Student: The target is a DUF3108 domain-containing protein from Pedobacter.

Target sequence: MNLYSYFFVAGASAFCFLISRPAAAQETKVDPIIIKADRNTLLRSFIDLDGGKRVSHAISIGSPMQVHYTYDADNGELVLLWKGEFLDATPMWHDRGDGSSRPLGKAIQIGDAIPQIQRLATLQSELKKDTTGSGFKPKGYTLDASGLPVFKYRIYGLSVKDMTRVIDGSQGIRREIEAEGSAKDLYLCLARANAIEQKDGKYVISDKAYSITVEDEKALKPVVRTIQGTQELLVPFQGKIIYSILFNQ

Starting minibinder: MDDEIEEIELVSASGRSFDPRDLDLDSLREFRRDFGYRSTSDVVSLSVRRESEDEIVVEYEDSDGNDWEFSIPSDDRERLVEDVLQILLFP

Co-folded model of the target and the binder:
């Protein structure tokens, strides 16, 4: 895997850094492979979450606005959000594809690698930890002319499109999820935390340093519930939801 | 399947041409393995086609039975190469 690397991906400048390596006296030294987001950038990789859970089909989206996120294509969930530099791919390449890419900023974990859309028989039902029984099928994505994705999948007989964009002023991200089809008893779990407080029109996720706003909140009627000491923000899903995740000031 | 593959010649960031017609599934698996990349599933079918003047579509089926579809704009040749390689190399 030397000078004939086939890793010409995600911006010419990003992977040009793979080409050279210093001499033998530096055999233990590894040249960094840093993926910049000088333009909208997509990188597919593994991403390891706290506690050792690996997202196998992670897609990280970098923005010149210096706000980045990771999407879990196996669950239709956003799992990481951060500011600053984009991504260190060094462990991915130099661990022979076994390594996790790493956010270069202080990453906030915003999901737990579980399905974002949940079917719950009651508001006392526990969240499902995987897509078993949902008919989940990942369906890839469409990139627009600026290189930004709309993610696609099927779940519970629905065809889902999922679009996230950075908010002007680098305040966070705005996510729009829209589905075709009809199914009953669906919810999005937008957050799981020790404490979720509704304050000033926001849901403040105190122990994870972010807040959530939900568009059309009065019509959607979000619920904060407590299950086994953990609080969860649920929103009934009837085919469309728009919400934002904002960095705490 | 035949026409879909023939419509694309990809050029890497270093100027090397990459033509998906030169890779069958076994060659693609060997190619990924040579880079040490690990995946939880294998690619069992692959199609790369031009859908319109401005759009390339990549489709593949993995060994878990999932059908993936990617729609990529084709008006920036260098970016198109990078986007398609991302899909083909890191399923």
């Amino acid at each position: 895997m030397n000078l004939y690397s086939y890793f010409f991906v995600a911006g010419a400048s990003a992977f040009c850094f793979l080409i050279s390596r210093p001499a033998a006296a530096q055999e233990t030294k590894v040249d960094p492979i840093i993926i910049k987001a000088d333009r909208n950038t997509l990188l597919r990789s593994f991403i390891d979450l706290d506690g050792g859970k690996r997202v196998s089909h992670a897609i990280s989206i970098g923005s010149p606005m210096q706000v980045h996120y990771t999407y879990d294509a196996d669950n239709g969930e956003l799992v990481l959000l951060w500011k600053g530099e984009f991504l260190d791919a060094t462990p991915m390449w130099h661990d022979r594809g076994d390594g996790s890419s790493r956010p270069l900023g202080k990453a906030i974990q915003i999901g737990d690698a579980i399905p974002q859309i949940q079917r719950l028989a009651t508001l006392q039902s526990e969240l499902k930890k995987d897509t078993t029984g949902s008919g989940f099928k990942p369906k890839g994505y469409t990139l627009d002319a600026s290189g930004l994705p709309v993610f696609k999948y099927r779940i519970y007989g629905l065809s889902v499109k999922d679009m996230t964009r950075v908010i002007d002023g680098s305040q966070g991200i705005r996510r729009e999820i829209e589905a075709e089809g009809s199914a009953k008893d669906l919810y999005l779990c937008l957050a799981r935390a020790n404490a979720i407080e509704q304050k000033d029109g926001k849901y403040v996720i105190s122990d994870k340093a972010y807040s959530i706003t939900v568009e059309d909140e009065k019509a959607l009627k979000p619920v904060v519930r407590t299950i086994q000491g953990t609080q969860e923000l649920l929103v009934p899903f009837q085919g469309k939801i728009i919400y934002s995740i904002l960095f705490n000031q | 399947m035949d026409d879909e593959i023939e419509e694309i010649e990809l050029v890497s960031a270093s100027g090397r041409s990459f033509d998906p017609r030169d890779l069958d599934l076994d060659s693609l698996r060997e190619f990924r393995r040579d880079f040490g990349y690990r995946s939880t599933s294998d690619v069992v079918s692959l199609s790369v086609r031009r859908e319109s003047e401005d759009e390339i579509v990549v489709e593949y089926e993995d060994s878990d039975g999932n059908d993936w579809e990617f729609s990529i704009p084709s008006d920036d040749r260098e970016r198109l190469v990078e986007d398609v390689l991302q899909i083909l190399l890191f399923p």

Tutor: All structures and outcomes here are computed, and none has been confirmed by experiment.

Student: What do A13M and Y37E do in the first round?

Tutor: Predicted affinity is much lower. Binder position 13 makes no lasting contact either way, and Glu37 loses tyrosine's faint touch on target Arg96. The binder shifts, and its Asp83 leaves target Leu143, but these small changes hardly explain the drop.

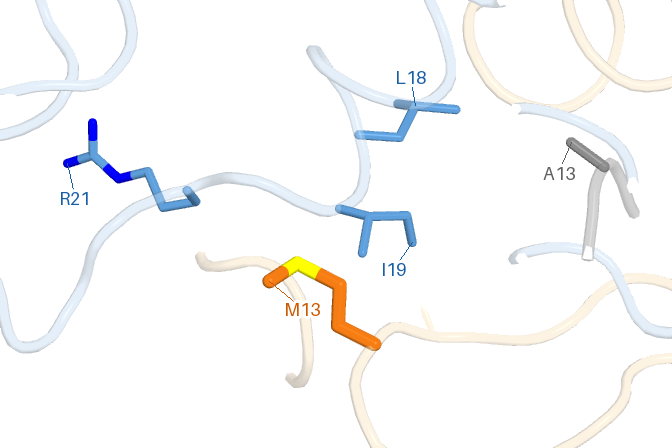
A13M near target Leu18, Ile19 and Arg21, with the old binder overlaid on the new pose (old side chain gray, new orange, target blue). These views use one predicted model apiece and draw its polar contacts as dashes; the text goes by what most predictions agree on, which may be fewer bonds.

Student: What about G65M and N66K?

Tutor: They lower predicted affinity. The binder's Met65 only grazes target Lys137, as glycine did. Its Lys66 keeps asparagine's contact with target Pro138 and adds a salt bridge to target Asp74, so the contacts leave the loss unexplained.

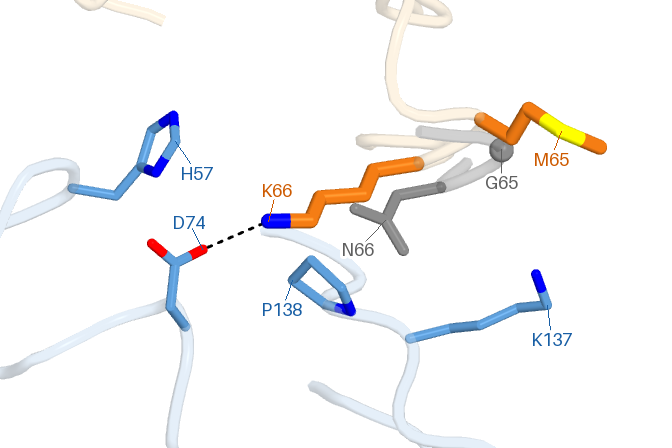
N66K and G65M with target Asp74, Lys137 and Pro138.

Student: And F70A, E78Y, R79A and L85R?

Tutor: Predicted affinity is lower. On the binder's strand, Phe70 lay against target Arg44, Gly140 and Tyr141, while alanine reaches only Tyr141. On its second helix, Ala79 gives up arginine's hydrogen bond to the backbone of target Asn40, and Glu82 loses its salt bridge to target Arg39. Weaker anchoring of that helix may contribute.

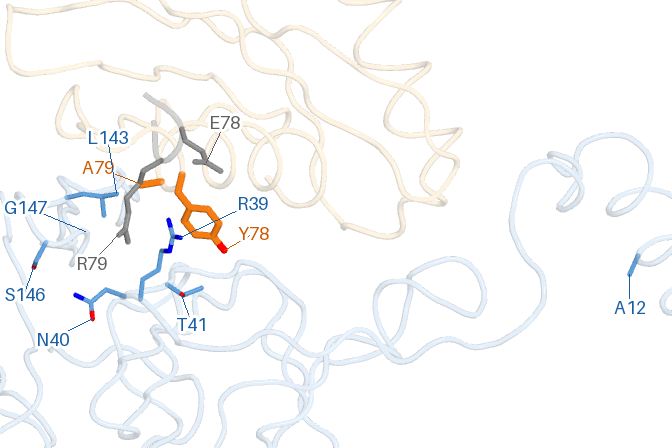
R79A and E78Y with target Arg39, Asn40 and Leu143.

Student: How do R16L, Y37N, R38D and E78R fare?

Tutor: Predicted affinity is far lower, and the binder has no reliable placement. The parent's Arg38 formed a salt bridge with target Asp98, so aspartate there could turn attraction into repulsion. Any of the other mutations could share the blame.

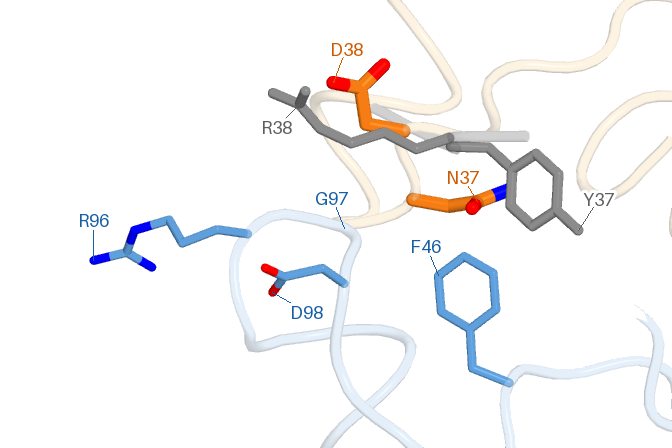
R38D and Y37N with target Phe46, Arg96 and Asp98.

Student: Suppose we take R16F, E69D, E78D and P91R.

Tutor: The result is lower predicted affinity. Binder Asp69 keeps glutamate's backbone pairing with target Lys139 and Tyr141 and adds a salt bridge to target Lys152. Binder Arg91 bonds to target Arg44 and His57, while neighbouring Phe90 loses its own bond to that arginine. The contacts offer no clear cause.

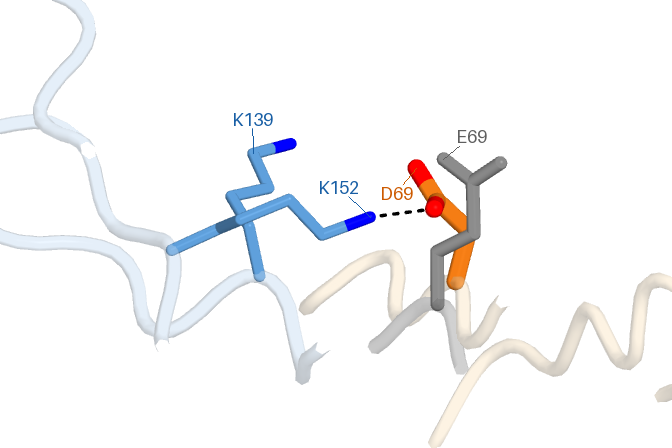
E69D with target Lys139 and Lys152.

Student: What happens with A13M and I87S?

Tutor: Predicted affinity is much lower, and the docking becomes uncertain. Binder Ile87 only brushed target Arg44 and Tyr141, but a small polar serine might undermine the packing of its helix. A13M has now appeared in both this drop and the first, so it is also suspect.

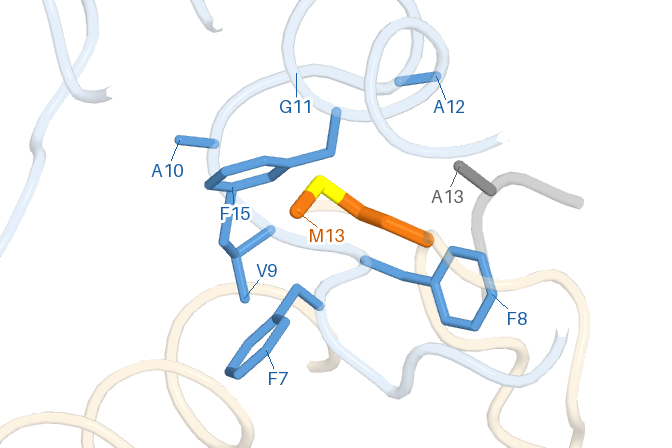
A13M near target Phe7, Phe8 and Phe15, with the variant overlaid on the earlier pose.

Student: And D34E with F70M?

Tutor: Predicted affinity is higher, and this becomes the parent. Binder position 34 stays out of contact, and Met70 keeps only target Tyr141 among phenylalanine's partners. As the pose moves, binder Thr40 settles against target Phe46, and binder Thr40 and Ser41 hydrogen-bond to target His57. The gain may come from this reseating.

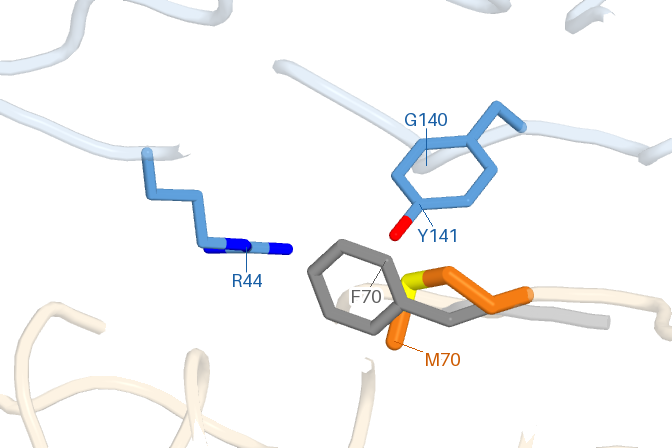
F70M with target Arg44, Gly140 and Tyr141.

Student: What comes of D64H, S71A, L89I and P91I?

Tutor: Much lower predicted affinity. Binder Ala71 preserves serine's backbone bonds to target Tyr141 and Leu143. But binder Ile89 only skims target Trp93, where leucine fitted closely, and the binder loses the Thr40 contact with target Phe46 and the Ser41 bond to target His57. Poorer fit on that side is a plausible cause.

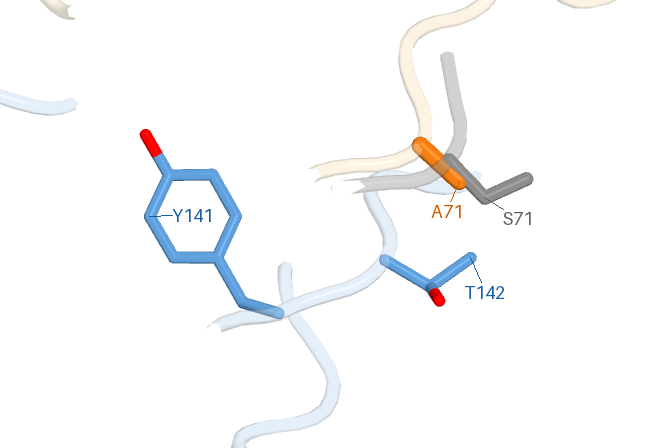
S71A with target Tyr141 and Thr142.

Student: How about S41H and S71G?

Tutor: Predicted affinity is about the same, so the parent stays. Binder His41 bonds to target His57 as serine did. Binder Gly71 loses contact with target Thr142 but keeps the strand pairing, which needs only backbone atoms.

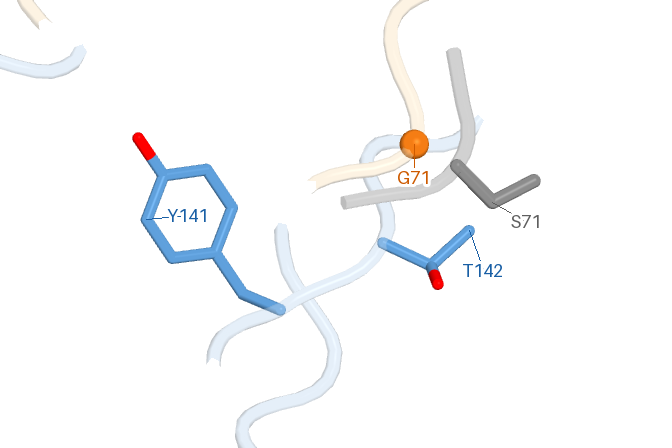
S71G with target Tyr141 and Thr142.

Student: What do A13P, Y37I, M70N and D83E give?

Tutor: Higher predicted affinity, and all are carried forward. Where methionine simply rested against target Tyr141, binder Asn70 also hydrogen-bonds to its side chain and backbone. Binder Glu83, longer than the loosely touching aspartate, bonds to that tyrosine too and forms a salt bridge with target Arg44. Binder Ile37 keeps target Trp93 but leaves Met92, and binder Pro13 makes no lasting contact. The polar network probably helps, though no mutation is tested alone.

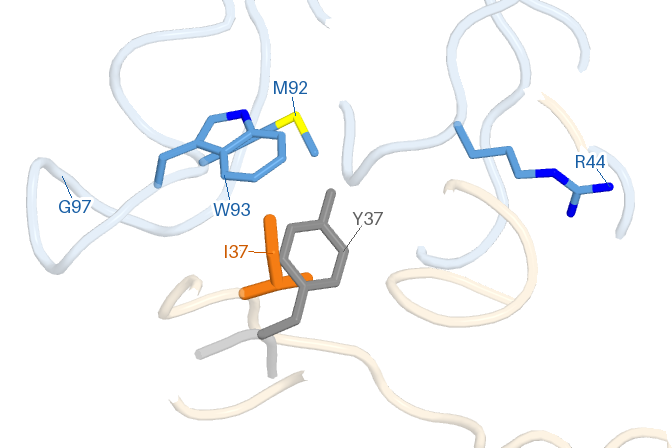
Y37I with target Arg44, Met92 and Trp93.

Student: And S14Q with D19N?

Tutor: Predicted affinity hardly moves, and the parent is kept. Both binder loop positions were clear of the target, and Gln14 now just brushes target Ala23. Binder Glu78 loses its salt bridge to target Arg39 at no evident cost.

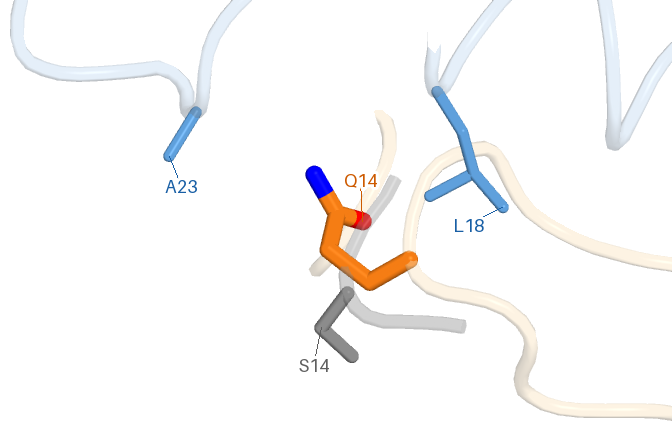
S14Q with target Leu18 and Ala23.

Student: What about L10A, E78R, R79K and F90I?

Tutor: Predicted affinity ends up far lower. Binder Arg78 puts a positive charge beside target Arg39, where glutamate attracted it. Binder Lys79 keeps the bond to target Asn40 but loses Gly147, and binder Ile90 trades target Ser45 and Phe46 for Met92 and Trp93. Repulsion and altered packing may both matter, and L10A could weaken the binder's fold.

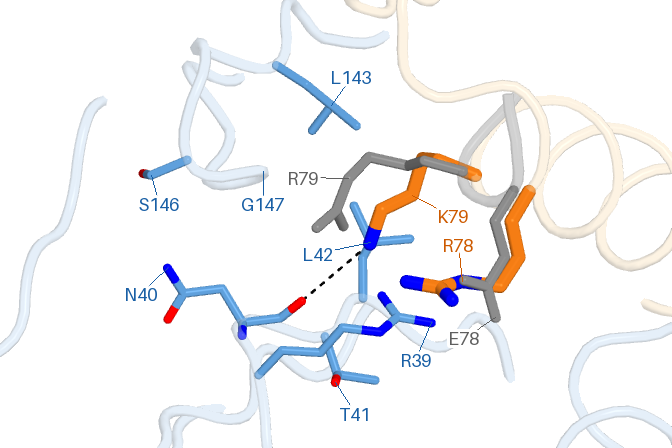
R79K and E78R with target Arg39, Asn40 and Leu143.

Student: How does D19N do with D67E?

Tutor: Predicted affinity is essentially unchanged, so neither is kept. Binder position 19 remains out of contact, and either acid at 67 only grazes target Pro138 and Lys139.

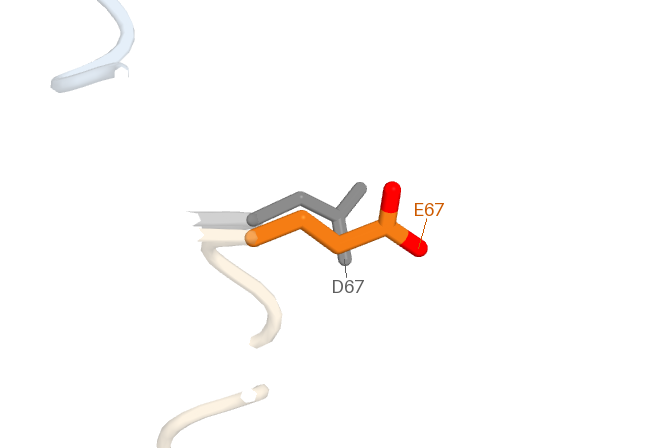
D67E, with no target residue close enough to be drawn.

Student: And E69K with P73R?

Tutor: Predicted affinity stays level, and the parent stands. Binder Lys69 loses a bond to target Lys152 but still pairs with target Lys139 and Tyr141 despite the reversed charge. Binder Arg73 has the backbone NH that proline lacks, and it gains a backbone bond to target Leu143. The binder's bonds to target His57 and His94 disappear, perhaps offsetting that.

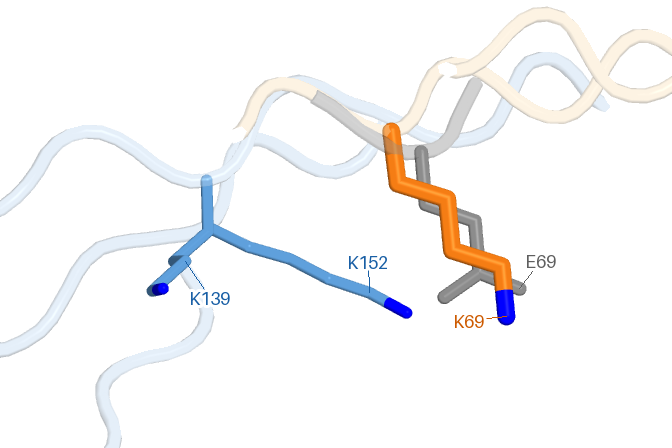
E69K with target Lys139 and Lys152.

Student: What do E34L and T40L do?

Tutor: They leave predicted affinity much lower. Binder Thr40 touched target Phe46 and bonded to His57, whereas leucine, bulkier and without a hydroxyl, does neither. Binder Leu34 loses a slight touch on target His94, and binder Phe35 its backbone bond there. Those histidine bonds were lost harmlessly in the previous round, so the wider loss of fit may matter more.

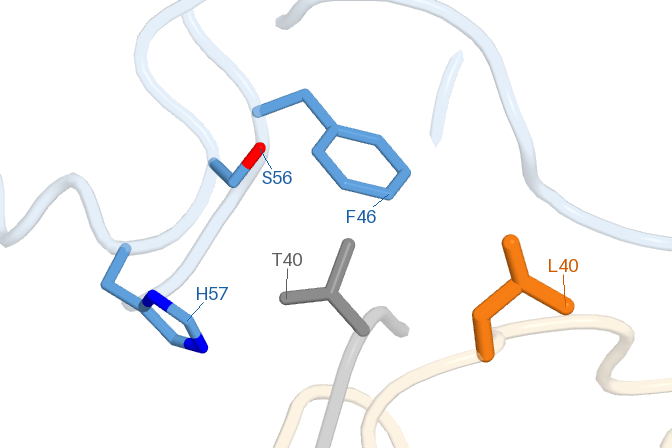
T40L with target Phe46, Ser56 and His57.

Student: Which design is best overall, and what does this target want?

Tutor: The parent from round ten, carrying A13P, D34E, Y37I, F70N and D83E, has far higher predicted affinity than the start and a confidently modelled interface.

Final sequence: MDDEIEEIELVSPSGRSFDPRDLDLDSLREFRREFGIRSTSDVVSLSVRRESEDEIVVEYEDSDGNDWENSIPSDDRERLVEEVLQILLFP

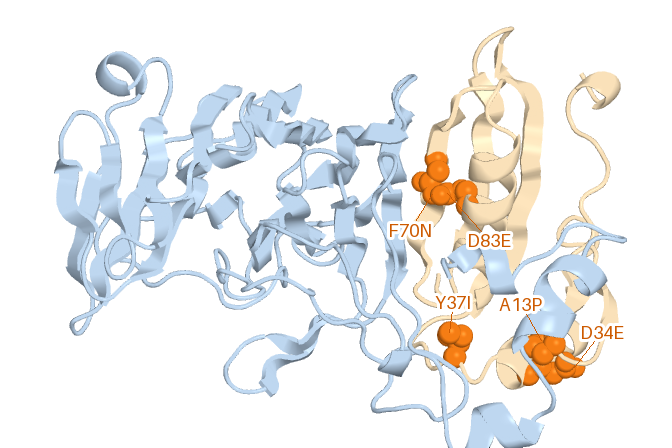
The final complex, with the target pale blue, the binder pale orange and the side chains changed from the start as orange spheres.

Tutor: The predictions favor a binder strand whose positions 69 and 71 pair with the backbone of target Lys139, Tyr141 and Leu143, with some freedom in their side chains. Beside it, they favor polar partners for target Tyr141 and Arg44, here Asn70 and Glu83, while binder Arg79 and Gln86 bond to the target backbone around Asn40 to Arg44.

The binder's hydrophobic Phe35, Ile37, Leu89 and Phe90 cover target Phe7, Trp93 and Phe46, and its small, polar Thr40 suits the spot by target Phe46 and His57.

Judging from combined mutations, the predictions argue against a positive charge at binder position 78 near target Arg39, an acid at 38 near target Asp98, leucine at 40 and serine at 87. An added salt bridge does not guarantee higher predicted affinity.